Researcher: Which surface of the target, a DUF2795 domain-containing protein from Amycolatopsis, does this 80-residue minibinder cover?

Target: MNDHAVGWRIEAFRESDELVEWYSDLPPGTSHHVLERVLGVDDMSMPEGYPVTAEQVRAVLDYFDVPEGAAGPLDDARFAYFVAAFADTRTTKPASGPSSGGQTPP

Starting binder: GYYELTALLQDKNGRPVTDLSDLDIFFGDPDIPVTSEAIDPEKGKYRFTIDAKYVTSMENLLLQVNDPNVRVLRRGFRRN

Modeller: It covers several strands and their neighbouring loops, a mix of hydrophobic and charged residues. All structures and binding effects here are computed predictions, not laboratory measurements. Each mutant builds on the working design, the best so far.

Researcher: Binder loop residue Leu61 touches target Met46 and Pro47, and Leu73, in strand 4, touches target Val20. Does L61K with L73Q strengthen binding?

Modeller: No, predicted binding gets weaker, and no reliable pose emerges. Both substitutions put polar groups against hydrophobic partners, so either could be responsible.

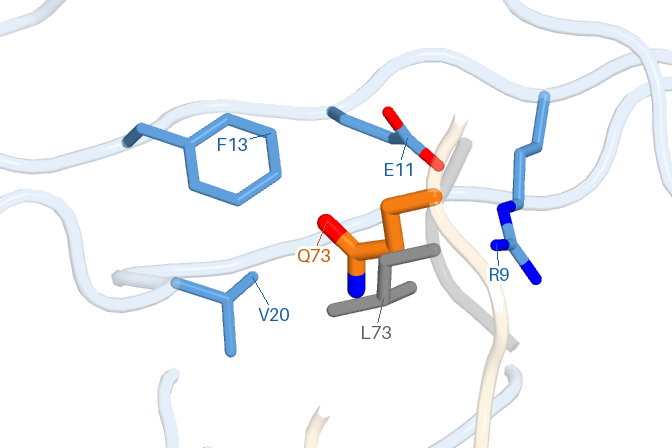
L73Q, with the old side chain gray, the new orange, and target Arg9, Glu11, Phe13 and Val20 blue. These views use one predicted model apiece and draw its polar contacts as dashes; the discussion ignores those that don't recur across predictions.

Researcher: Binder Phe77, in strand 5, lies against target Pro47 and Glu48. Does F77N hurt binding?

Modeller: No, modelled binding is essentially unchanged, so Phe77 stays. Asparagine loses the packing but keeps a backbone hydrogen bond to Glu48. A new salt bridge from binder Arg78 to that glutamate may compensate.

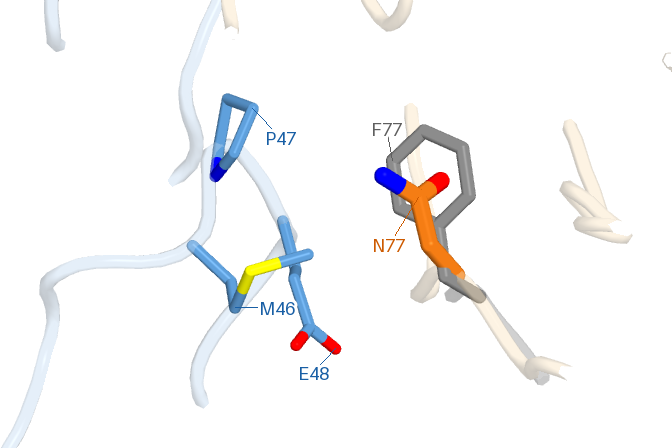
F77N beside target Met46, Pro47 and Glu48.

Researcher: Binder Gly28 and Lys45 graze target Asn2 and Glu18 respectively, while loop residue Glu59 meets target Val6. Will G28A, K45N and E59Y let the binder engage more strongly?

Modeller: No, about as strongly in the prediction, so none is kept. Ala28 gains a backbone hydrogen bond to target His4, and Tyr59 leans on His4 instead of Val6.

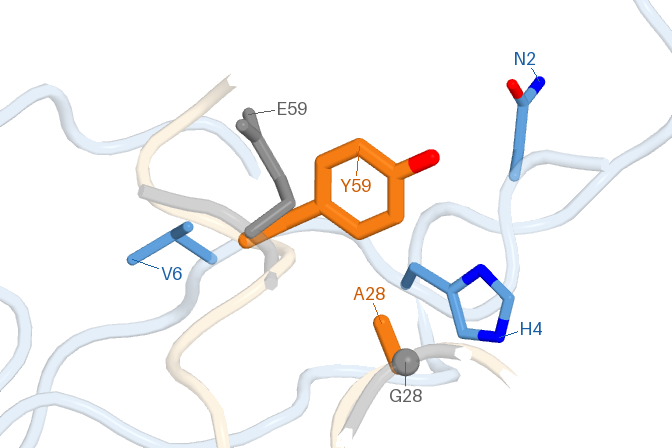
E59Y and G28A beside target Asn2, His4 and Val6.

Researcher: Binder loop residue Arg75 rests on target Phe13. Does R75P give better affinity than the working design has?

Modeller: Yes, far better predicted affinity, and this becomes the working design. Pro75 sits against target Glu48 and forms a backbone-to-backbone hydrogen bond with target Gly49, while binder Arg74 gains a backbone bond to target Glu11. Proline probably holds the loop in a shape suited to this pairing.

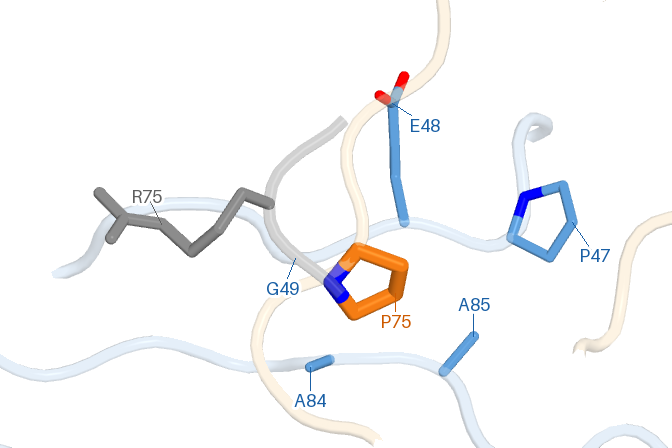
R75P near target Glu48 and Gly49, with the old binder laid onto the new pose.

Researcher: Binder loop residue Met58 touches target Pro47, and binder Leu73 now contacts target Glu11, Phe13 and Val20. Is M58S with L73K worth synthesizing for tighter binding?

Modeller: No, it is predicted to bind far worse, with no dependable placement. Shortening methionine and putting a charge against Phe13 could each cost hydrophobic contact.

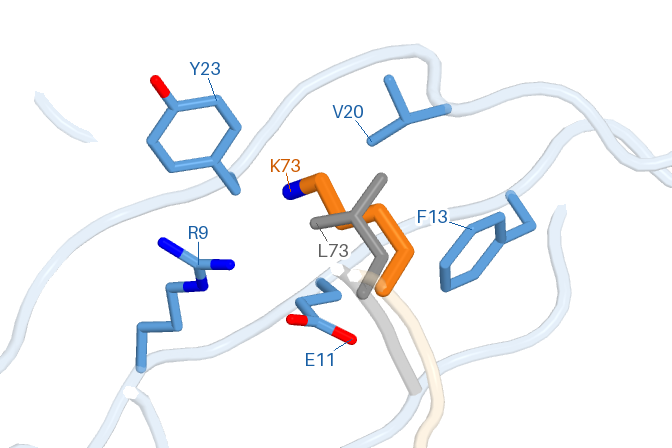
L73K laid onto the earlier pose, near target Glu11, Phe13 and Val20.

Researcher: Besides its backbone bond, binder loop residue Arg74 lies against target Phe13 and Phe82. Say whether R74L hurts or helps.

Modeller: It hurts predicted binding greatly. Leucine only brushes target Glu11, losing the bond and both aromatic contacts. Arginine's long reach and its ability to lie against rings probably matter.

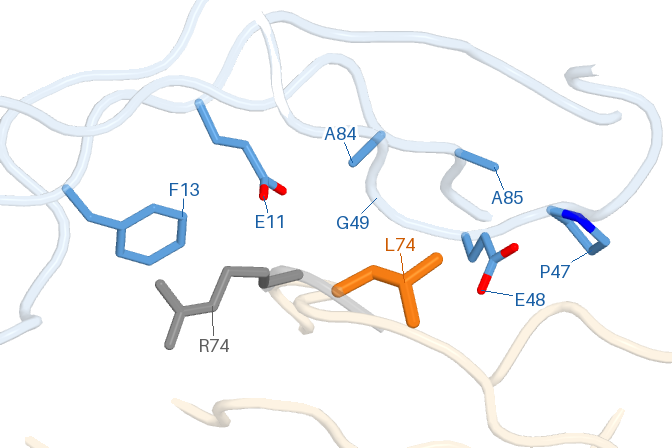
R74L near target Glu11, Phe13 and Glu48.

Researcher: Binder loop residue Leu62 contacts target Val6, Phe86 and Ala87, and binder Phe77 now meets target Met46 and Pro47. Do L62M, L73R and F77D strengthen binding?

Modeller: No, computed binding gets far weaker, without a trustworthy pose. Two new charges at hydrophobic contacts are plausible causes, though the effects cannot be separated.

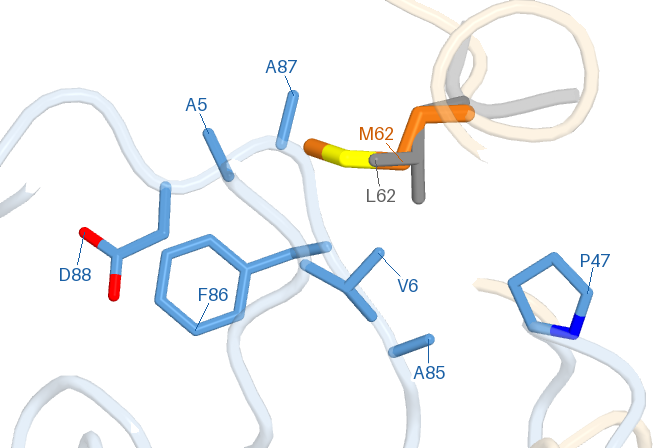
L62M laid onto the earlier pose, near target Val6, Phe86 and Ala87.

Researcher: Binder Phe26 has no stable target contact, while Pro75 adjoins target Glu48 and Gly49. Does F26H with P75V hurt binding?

Modeller: Yes, it hurts modelled binding. Valine keeps the Gly49 bond but loses the Glu48 packing. That suggests proline's ring contributes, although F26H may share the blame.

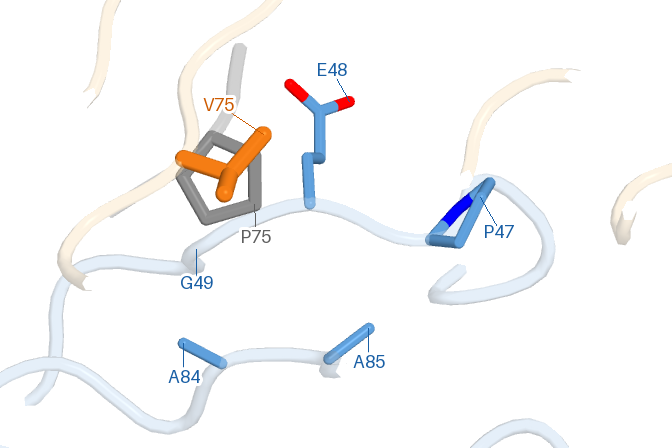
P75V beside target Pro47, Glu48 and Gly49.

Researcher: Binder Glu59 now has a backbone hydrogen bond to target His4, whereas binder loop residues Phe26 and Asp67 lack lasting contacts. Will F26Y, E59Y and D67I make engagement stronger?

Modeller: No, it is predicted to be far weaker, and the pose is uncertain. E59Y was tolerated in an earlier combination, so the contacts offer no clear explanation.

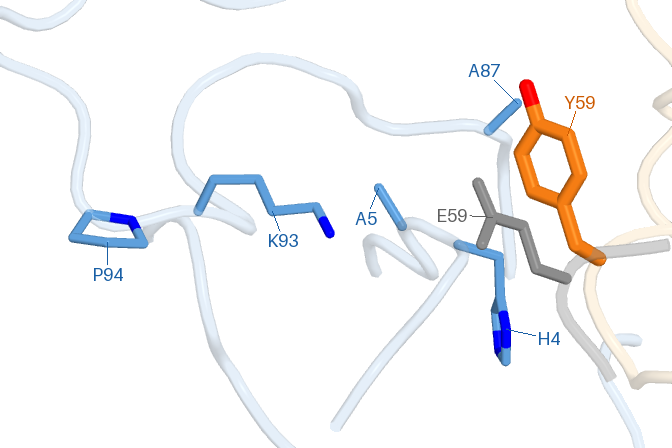
E59Y near target His4, Ala5 and Ala87.

Researcher: Binder Met58 and Leu73 cover target Pro47 and the Phe13 patch respectively. Do F26Y, M58P and L73R give better affinity?

Modeller: No, far poorer computed affinity, with no convincing pose. Proline might distort this loop, and arginine may suit the patch poorly.

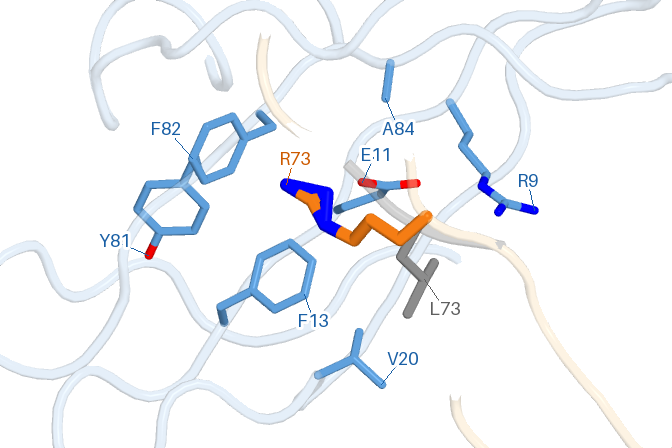
L73R laid onto the earlier pose, near target Glu11, Phe13 and Val20.

Researcher: Is L62H, replacing the binder leucine against target Val6, Phe86 and Ala87, worth making for tighter binding?

Modeller: No, it is expected to bind worse. Histidine reaches target His4 but loses Phe86, and binder Met58 leaves target Pro47. A polar ring probably fits this hydrophobic spot less well.

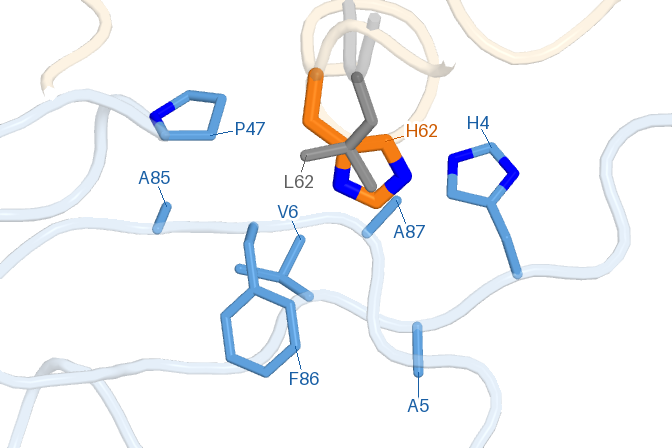
L62H among target His4, Val6, Phe86 and Ala87.

Researcher: Binder Lys45, in strand 3, has no consistent target partner at present. Does K45R hurt or help?

Modeller: Neither, by prediction, so lysine stays. Arginine keeps the charge and likewise finds no partner.

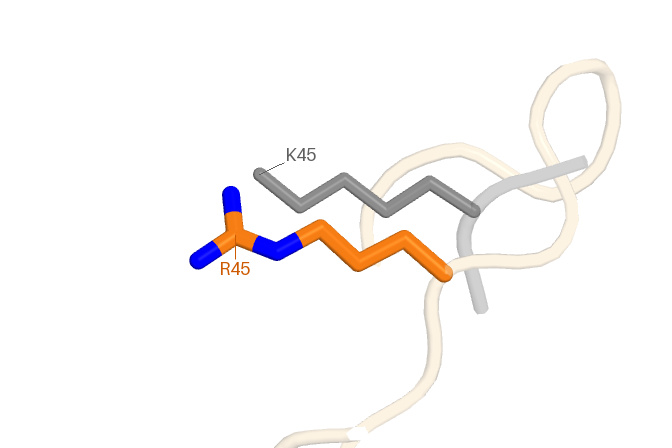
K45R, with no target residue close enough to draw.

Researcher: Binder loop residue Gly14 skims target Leu19 and Val20, while binder Met58 and Leu62 cover the region around target Pro47 and Phe86. Do G14M, M58T and L62Y strengthen binding?

Modeller: No, predicted binding is far weaker, with no settled pose. Tyrosine may crowd the site or threonine fall short of Pro47, but no substitution is isolated.

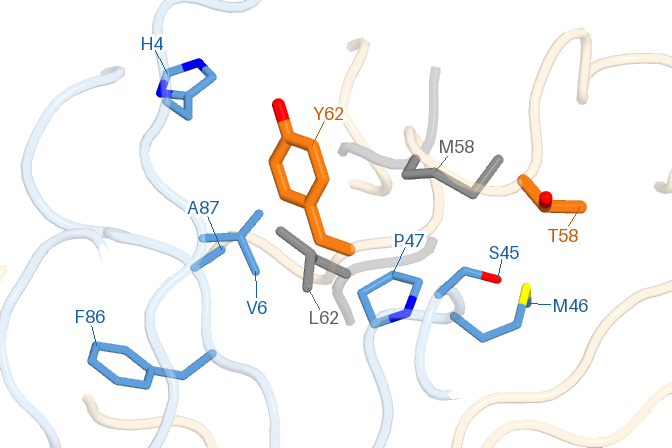
L62Y and M58T near target Val6, Pro47 and Phe86.

Researcher: Does L73H alone, replacing the binder leucine against target Glu11, Phe13 and Val20, hurt binding?

Modeller: Yes, it hurts computed binding, even though histidine keeps those contacts, hydrogen-bonds to Glu11 and reaches target Tyr23. Burying a polar ring may cost more than the added contacts repay.

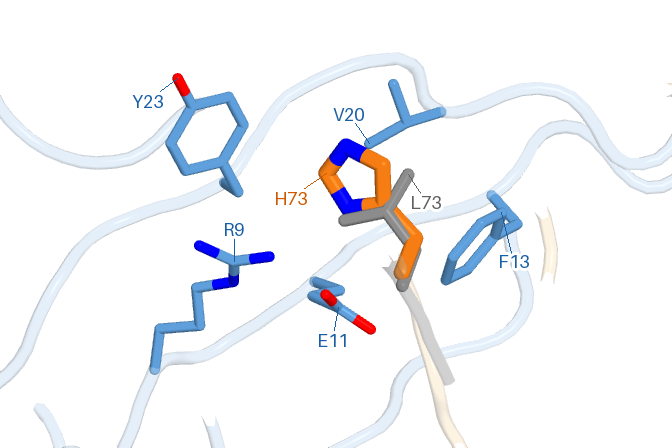
L73H among target Glu11, Phe13, Val20 and Tyr23.

Researcher: Binder Glu59 has its backbone bond to target His4, while binder loop residues Val65 and Asp67 make no regular contact. Will E59D, V65T and D67Q let it engage more strongly?

Modeller: No, less strongly in the model. Asp59 loses the bond and only grazes target His4 and Val6. The other two still lack partners but could alter the loop's shape.

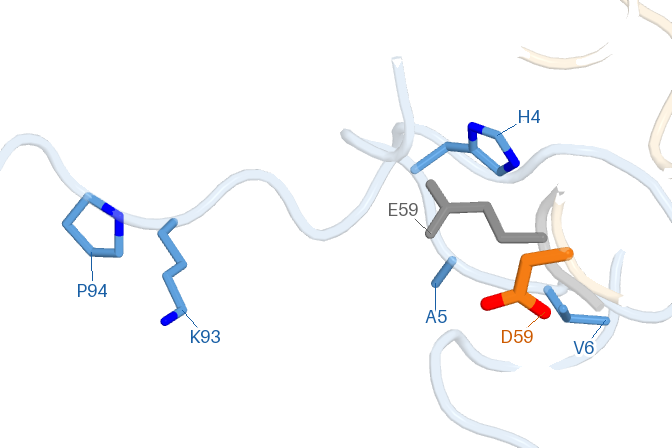
E59D near target His4, Ala5 and Val6.

Researcher: Binder Leu62 sits by target Phe86, binder Arg71 in strand 4 hydrogen-bonds to target Tyr23, and binder Gly76 in strand 5 just reaches target Glu48. Do L62P, R71Q and G76K give better affinity?

Modeller: Yes, better predicted affinity, and all three enter the working design. Pro62 keeps leucine's partners and adds target Pro47, Gln71 hydrogen-bonds to target Arg9, and Lys76 forms a salt bridge with Glu48. Any of these could contribute.

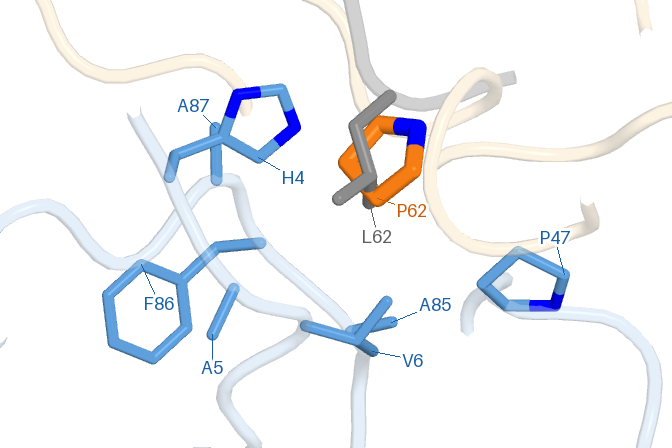
L62P among target Val6, Pro47, Phe86 and Ala87.

Researcher: Binder Gln71 touches target Arg9 and Tyr23, binder Leu73 holds its patch, and binder Lys45 remains unpartnered. Is the K45Y, Q71V and L73E mutant worth synthesizing?

Modeller: No, it is expected to bind far worse and cannot be placed reliably. Glutamate beside target Glu11 may be repelled, and valine's side chain cannot hydrogen-bond to Arg9.

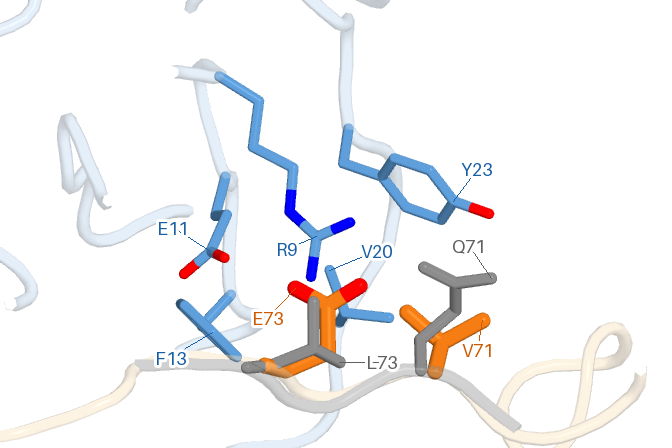
L73E and Q71V laid onto the earlier pose, near target Arg9, Glu11 and Tyr23.

Researcher: Binder loop residue Pro16 touches target Leu19, and binder Phe77 covers target Met46 and Pro47. Say whether P16Y with F77I hurts or helps.

Modeller: It helps predicted binding, and both are carried forward. Tyr16 keeps Leu19 and hydrogen-bonds to the backbone of target Asp17. Ile77, whose branched shape suits strands, adds packing against target Glu48. Either may explain the gain.

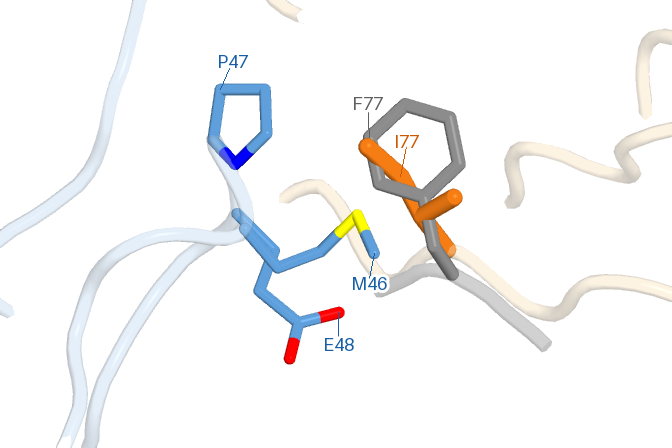
F77I beside target Met46, Pro47 and Glu48.

Researcher: Binder Glu59 contacts target His4 and Val6, and binder Ile77 spans target Met46 to Glu48. Does E59R with I77N strengthen binding?

Modeller: No, modelled binding gets far weaker. Arg59 trades its partners for Met46, while Asn77 gains hydrogen bonds but loses packing against Met46 and Pro47. Asparagine was tolerated here earlier, so E59R or the changed background may be responsible.

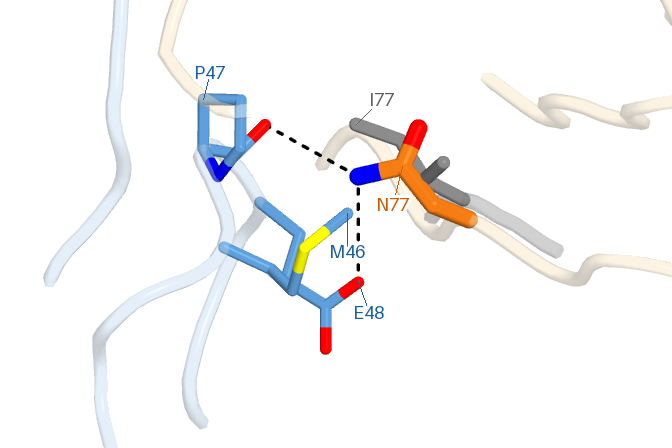
I77N beside target Met46, Pro47 and Glu48.

Researcher: Which design ranks best overall?

Modeller: The one carrying P16Y, L62P, R71Q, R75P, G76K and F77I, predicted to bind far better than the start, with a confidently modelled interface.

Its sequence: GYYELTALLQDKNGRYVTDLSDLDIFFGDPDIPVTSEAIDPEKGKYRFTIDAKYVTSMENLPLQVNDPNVQVLRPKIRRN

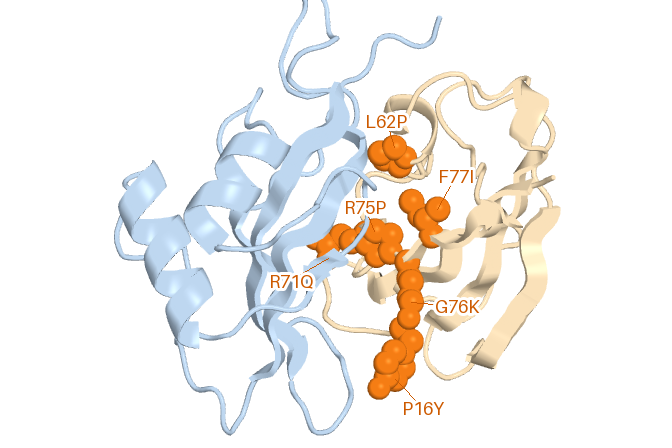
The final complex, target pale blue and binder pale orange, with side chains that differ from the start as orange spheres.

Researcher: What does this target want from a binder?

Modeller: The predictions favor backbone hydrogen bonds from binder positions 72, 74, 75 and 77 to target Arg9, Glu11, Gly49 and Glu48 respectively. Single substitutions support a rigid Pro75, a long Arg74 against target Phe13 and Phe82, and nonpolar residues at binder positions 73 and 62, facing target Val20 and Phe86. Binder Tyr16, Pro62, Gln71, Lys76 and Ile77 are favored only as parts of combinations.

The predictions disfavor leucine at binder position 74 and histidine at 62 or 73. Every mutant with a polar or charged residue at 73, or without binder Met58, also fares worse, though most carry other substitutions. Extra hydrogen bonds do not reliably make up for lost hydrophobic character.